# Design review: a minibinder for a Limosilactobacillus reuteri transposase family protein

Target, a transposase family protein from Limosilactobacillus reuteri (possibly one domain of it): MDNDTRTLLNLTDPHLNFPHHWLKYKTIKKVRLAQISCTLSYTPRACPNCGVINRGQILKYGFYQAKHKYGQFRAQPLMLLVKTQRFQCPDCHTTFNATSYLF

Starting minibinder, 68 residues: SNRLEEFNRKHAKYKHDPEVQQYAKKRLGLTPEEVVNGDLKELARRAGKSEAEVMEIMMEFFEAADNQ

The predicted pose of the binder on its target:
Amino acid sequence: MDNDTRTLLNLTDPHLNFPHHWLKYKTIKKVRLAQISCTLSYTPRACPNCGVINRGQILKYGFYQAKHKYGQFRAQPLMLLVKTQRFQCPDCHTTFNATSYLF
Amino acid sequence: SNRLEEFNRKHAKYKHDPEVQQYAKKRLGLTPEEVVNGDLKELARRAGKSEAEVMEIMMEFFEAADNQ
Repeated sequence: MDNDTRTLLNLTDPHLNFPHHWLKYKTIKKVRLAQISCTLSYTPRACPNCGVINRGQILKYGFYQAKHKYGQFRAQPLMLLVKTQRFQCPDCHTTFNATSYLF
Repeated sequence: SNRLEEFNRKHAKYKHDPEVQQYAKKRLGLTPEEVVNGDLKELARRAGKSEAEVMEIMMEFFEAADNQ
């Protein structure tokens, strides 16, 4: 995704990464839908479930595929398909997802 | 440097970050709105803790965040 498109769509979270072929169109129930694919990942600073500070013990734990309605693209509904990094906290034995201020 | 001034600078830097808001909610019982809009005195009042306690808890996150 070029910088102008990223700015226009307000996709400003630097933890979002876009693959080379990030845009596709699908028709669902006779409605044409724009889909943008990206990955949301970062190193968490703390566990949101127990509050422990991450000192290297919080591990990546697969991905969760999230879908977010994100306005329109060329007058068509836009869906973000966000491959969201999951994490495991060894201190409280729970899992949690990466988050973004955009959605 | 003044410890309160350091807190205020770090708070201004991080208060909109979802991670600090989640941390403050978990450790202090503060809402995101309280974290964004409050100074140290208001945060302590809302958390039911001393200013020193709130500063210590929040500075632990801020210092770890700065070192990443």

The site lay mainly on a target loop running from Arg45 through Pro48 and Gly51 to Ile53, offering a positive charge, backbone groups and nonpolar surface. The binder met it with helices 2 and 5 and nearby loop residues. All structures and binding effects described here were computed, and however plausible, none was measured.

## E19W and R27T

The predicted effect of E19W with R27T was negative. In helix 2, binder Glu19 had held target Arg45 through a salt bridge, packing and a hydrogen bond to its backbone, while binder Arg27 only grazed target Gly51. The mutant could not be placed reliably, and this pairing did not separate the two mutations.

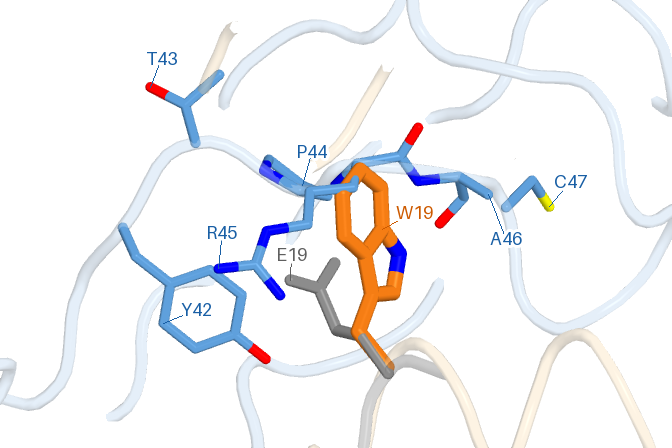
E19W laid onto the earlier pose beside target Tyr42 to Cys47, with the old side chain gray, the new one orange and target residues blue. Only one of the repeated predictions is pictured each time, with dashes for its possible hydrogen bonds; some don't hold up in repeat predictions, and the text doesn't count them.

## F61E and Q68M

F61E with Q68M also had a negative predicted effect. Binder Phe61, in helix 5, had rested against target Arg45, Ala46 and Ile53, and the binder's terminal Gln68 against Arg45. No dependable complex emerged. A charge may have suited this partly nonpolar patch poorly, though Q68M could have contributed.

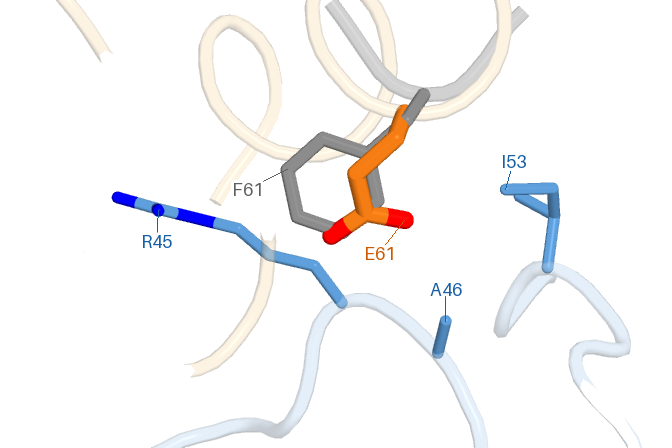
F61E laid onto the earlier pose, with target Arg45, Ala46 and Ile53.

## A65D

For A65D, the prediction was negative. Binder Ala65, in helix 5, had touched target Arg45. Aspartate might have paired with that arginine, but the mutant's placement was uncertain, suggesting that a complementary charge was not enough here.

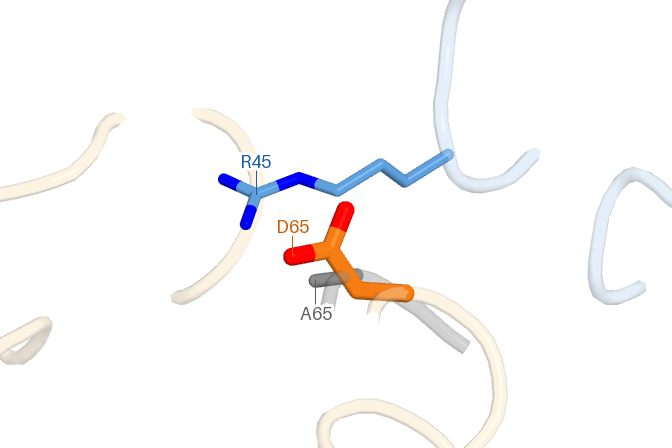
A65D beside target Arg45.

## E19W and K26Y

Combining E19W with K26Y gave a negative predicted effect. Besides removing the acid facing target Arg45, it replaced binder Lys26 in helix 2, which had contacted target Asn49 and Cys50 and hydrogen-bonded to the Asn49 backbone. Without a credible pose, neither new ring's role could be judged.

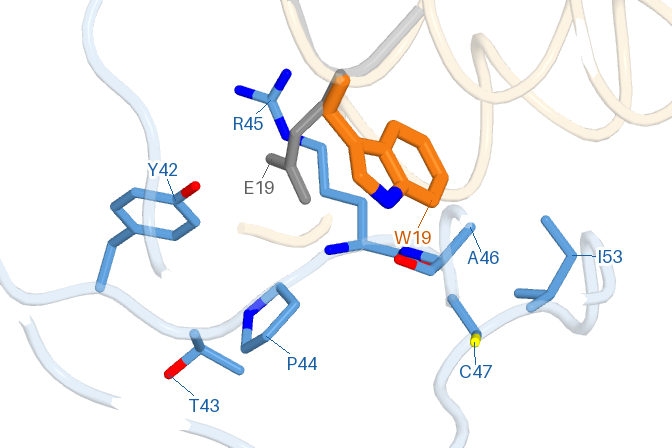
E19W laid onto the earlier pose, with target Tyr42 to Cys47 and Ile53.

## Y23H

Y23H was negative in its predicted effect. Binder Tyr23, in helix 2, had leaned on target Ile53, and the mutant had no convincing fit. The smaller, more polar histidine may have covered that hydrophobic side chain less well.

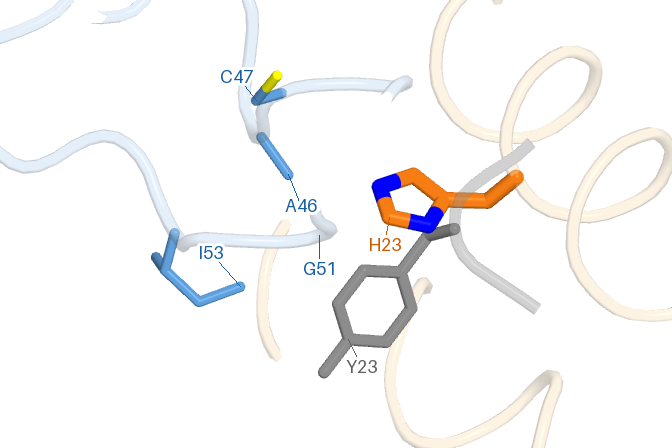
Y23H with target Ala46, Cys47, Gly51 and Ile53.

## E19W

On its own, E19W had a negative predicted effect. This mutation was therefore enough to leave the binder without a reliable pose. Tryptophan is bulky and uncharged, so it probably could not replace the hold of binder Glu19 on both the side chain and backbone of target Arg45.

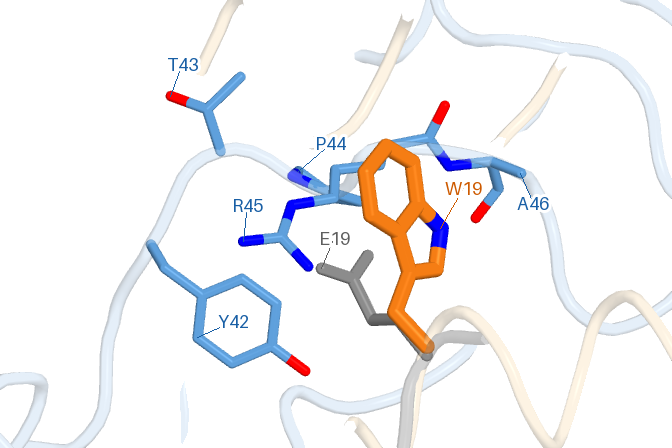
E19W laid onto the earlier pose, with target Tyr42 to Ala46.

## Q68W

The computed effect of Q68W was negative. Binder Gln68 had lain against target Arg45, and the mutant's position on the target was unresolved. Although tryptophan can stack on arginine, a slimmer polar side chain apparently suited this chain end better.

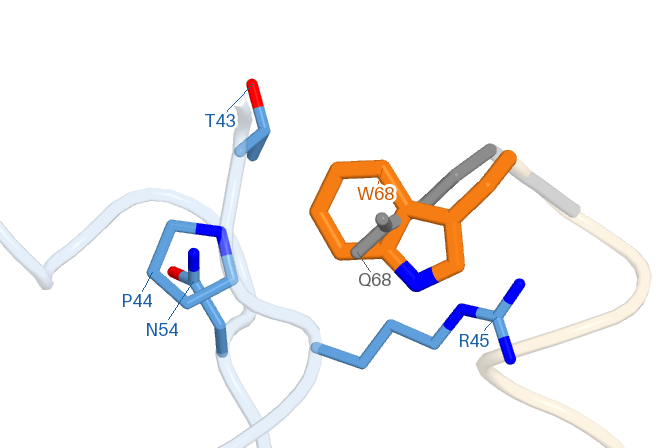
Q68W with target Thr43, Pro44, Arg45 and Asn54.

## D17S

D17S produced a negative predicted effect. Binder Asp17, in the loop before helix 2, had formed its own salt bridge with target Arg45. Neutral serine could not supply that charge, and no trustworthy pose remained, suggesting that Glu19 alone was an insufficient anchor.

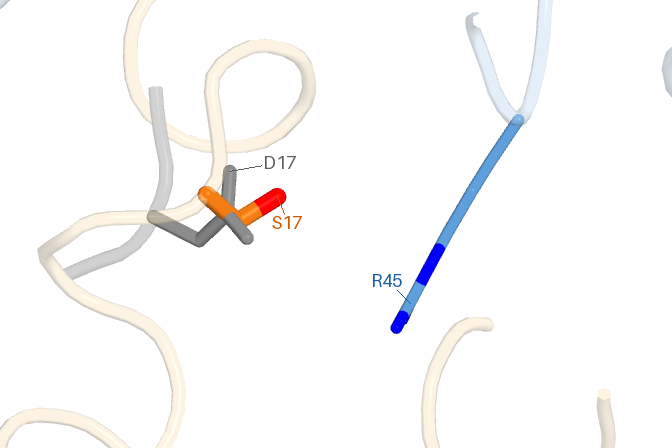
D17S beside target Arg45.

## R27T

With R27T alone, the predicted effect was negative. Binder Arg27 had made only a glancing contact with target Gly51, yet the mutant could not be positioned with confidence. The contacts did not explain this; one possibility is that β-branched threonine unsettled helix 2.

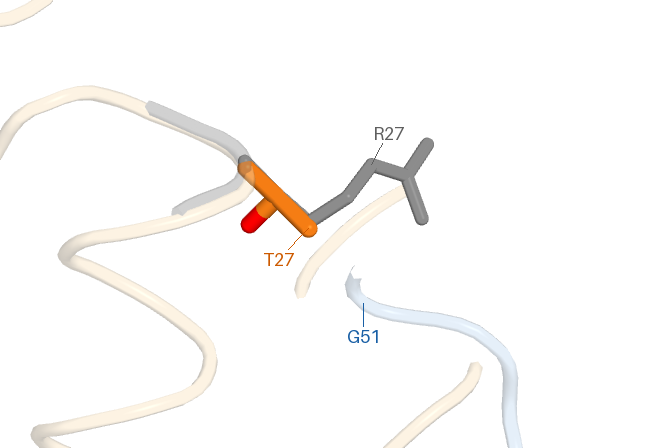
R27T beside target Gly51.

## E19A and A65S

E19A with A65S came out negative in the prediction. Both binder positions had contacted target Arg45, and no reliable complex was obtained. Small alanine, like large tryptophan, removed the charge at position 19, a plausible common cause, although A65S was not isolated. The starting sequence remained the best design so far.

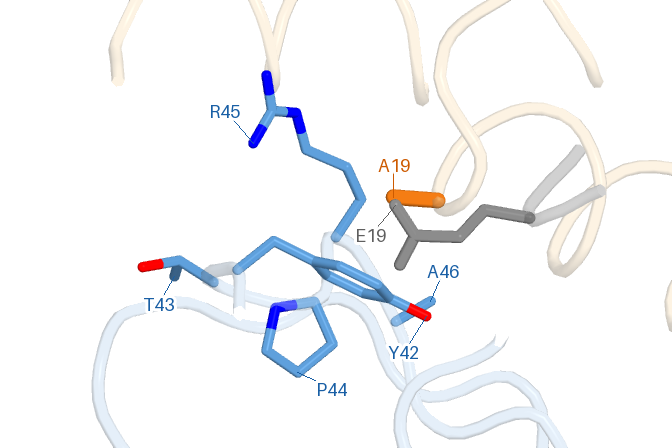
E19A with target Tyr42 to Ala46.

## V20L and E60Q

The predicted effect of V20L with E60Q was positive. Binder position 20, in helix 2, had no consistent target contact as either valine or leucine. In helix 5, Gln60 kept the glutamate's contact with target Ile53 but gave up its salt bridge to Arg55.

Elsewhere, binder Gln68 gained contact with target Thr43 and a hydrogen bond to the Pro44 backbone, while binder Phe61 lost touch with Ala46 and Ile53. Leucine may have steadied the helix, or the neutral amide may have suited this surface; neither was tested alone. Both mutations were carried forward.

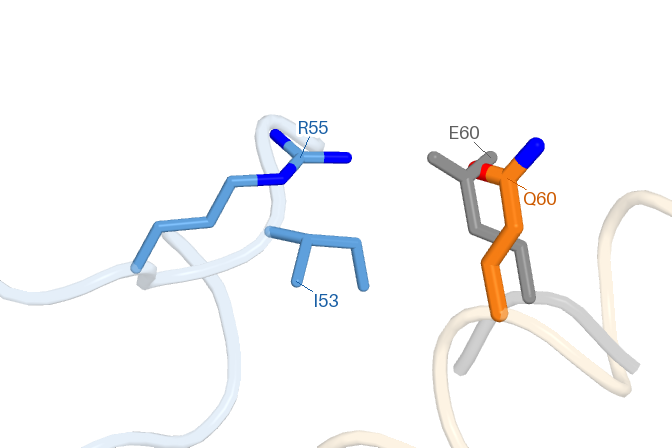
E60Q with target Ile53 and Arg55.

## Q60D and Q68K

Against the new best design so far, Q60D with Q68K had a negative predicted effect. Binder Asp60 still touched target Ile53, and binder Lys68 still touched Thr43 and Arg45, but the hydrogen bond to the Pro44 backbone disappeared. That loss, a positive charge near Arg45, or an acid returning to position 60 could each have mattered.

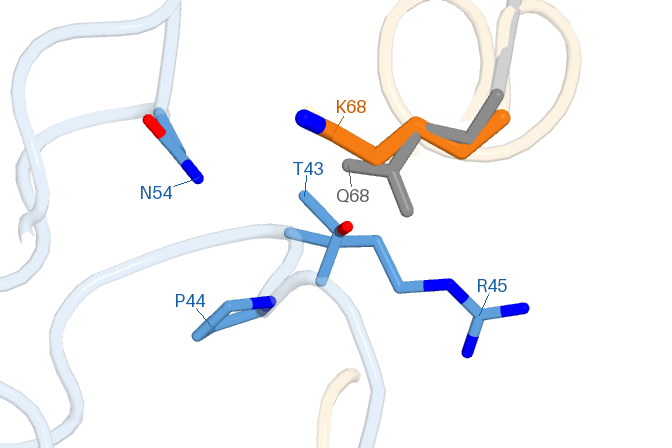
Q68K with target Thr43, Pro44, Arg45 and Asn54.

## Y23W and F61L

Y23W with F61L had a strongly negative predicted effect. In the best design so far, binder Tyr23 fitted against target Ala46, Gly51 and Ile53, and binder Phe61 against Arg45. Enlarging one ring and removing the other left no dependable pose. Shape seemed to matter beyond hydrophobicity, though either mutation could have been responsible.

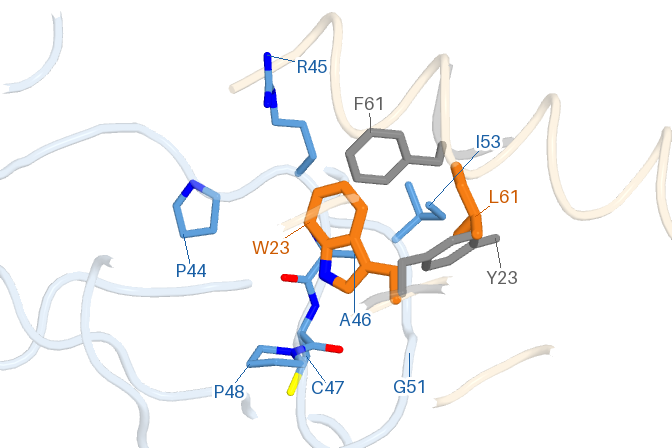
Y23W and F61L laid onto the earlier pose, with target Pro44 to Pro48, Gly51 and Ile53.

## K26L

For K26L, the predicted effect was strongly positive. Binder Leu26 lost lysine's hydrogen bond to the target Asn49 backbone, but kept contact with Asn49, Cys50 and Gly51 and also reached Pro48. Binder Gln22 gained a hydrogen bond to the Pro48 backbone, while binder Glu19 and Tyr23 lost contact with target Pro44 and Ala46, respectively.

Leucine probably matched the nonpolar proline ring and its uncharged neighbours better than a flexible, charged lysine did. Tyrosine had been tried here only alongside E19W, so it offered no fair comparison. K26L was kept.

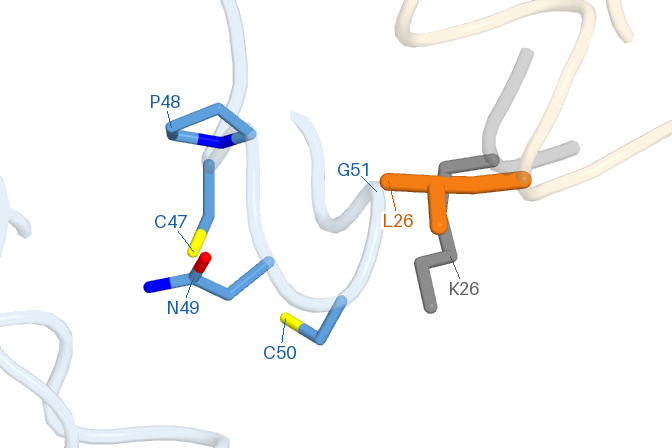
K26L with target Cys47 to Gly51.

## Q21L

Adding Q21L gave a positive predicted effect. Neither side chain at this helix 2 position touched the target consistently, but the binder shifted. Its Pro18 now met target Thr99, Ser100 and Tyr101. In exchange, binder Gln22 lost its hydrogen bond to target Pro48, and binder Tyr23 and Leu26 parted from target Ile53 and Asn49, respectively.

The benefit was presumably indirect, perhaps arising from leucine's preference for helices or from packing within the binder. This mutant became the best design so far.

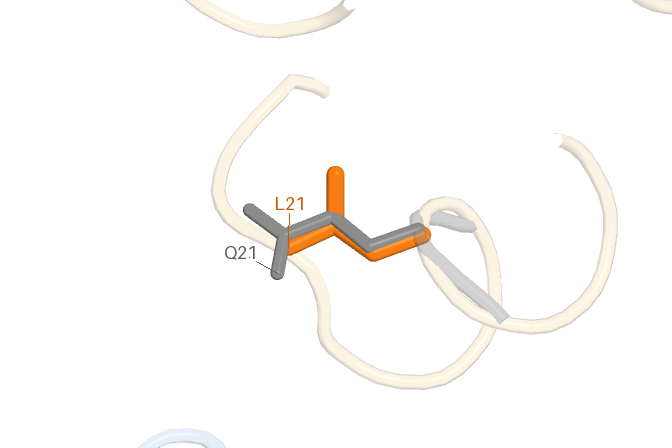
Q21L with the old binder laid onto the new pose and no target residue near enough to draw.

## A65D in the updated binder

In this background, the predicted effect of A65D was strongly negative. Binder Asp65 retained contact with target Arg45 and formed a salt bridge to it. Binder Gln22 regained its hydrogen bond to target Pro48, and binder Tyr23 its contacts with Ala46 and Ile53, but binder Pro18 lost target Thr99, Ser100 and Tyr101.

Aspartate had thus been unfavorable in both backgrounds. With Asp17 and Glu19 already engaging the arginine, another acid may have disturbed the binder's seating more than it helped. Ala65 was retained.

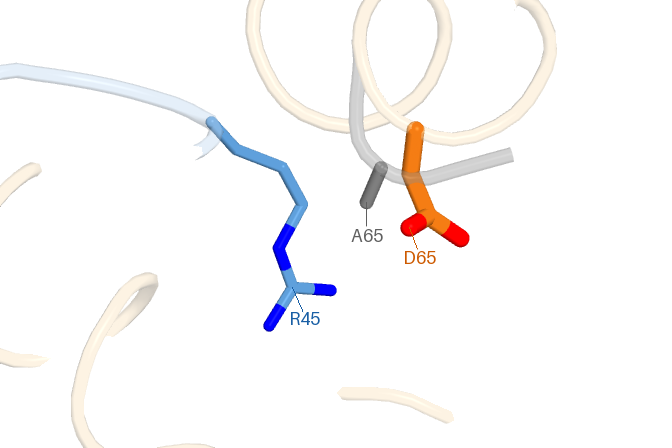
A65D beside target Arg45, with the old binder laid onto the new pose.

## The final design

The best design overall carried V20L, Q21L, K26L and E60Q. Their combined predicted effect was strongly positive relative to the start, and the interface was modelled with confidence.

Final sequence: SNRLEEFNRKHAKYKHDPELLQYAKLRLGLTPEEVVNGDLKELARRAGKSEAEVMEIMMQFFEAADNQ

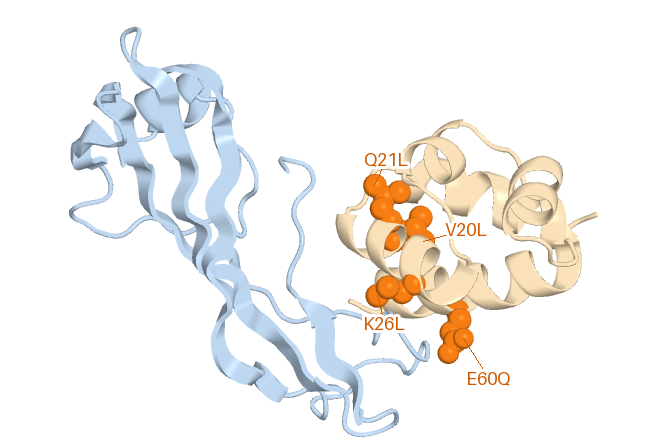
The final complex, with the target pale blue, the binder pale orange and side chains that differ from the start as orange spheres.

## What this target wants from a binder

The predictions favored acidic Asp17 and Glu19 on the binder, paired with target Arg45 and supported by small Ala65 and neutral Gln68. Along target Pro48 to Gly51, they favored the binder's aromatic Tyr23, nonpolar Leu26 and long Arg27, which ended up hydrogen-bonded to the Cys50 backbone. Binder Pro18 extended the interface to target Thr99 through Tyr101, and binder Ala64 covered Ile53. The amides of binder Gln22 and Gln60 bonded to the target backbone at Asn97 and Gly51, respectively. Away from the interface, leucine was favored at binder position 21 and possibly 20.

The predictions disfavored removing either anchoring acid, or giving the binder aspartate at 65, histidine at 23, threonine at 27 or tryptophan at 68. Replacing Phe61 was disfavored too, but only in paired mutations. An extra salt bridge did not guarantee better predicted binding, so each mutation was best judged across the whole interface.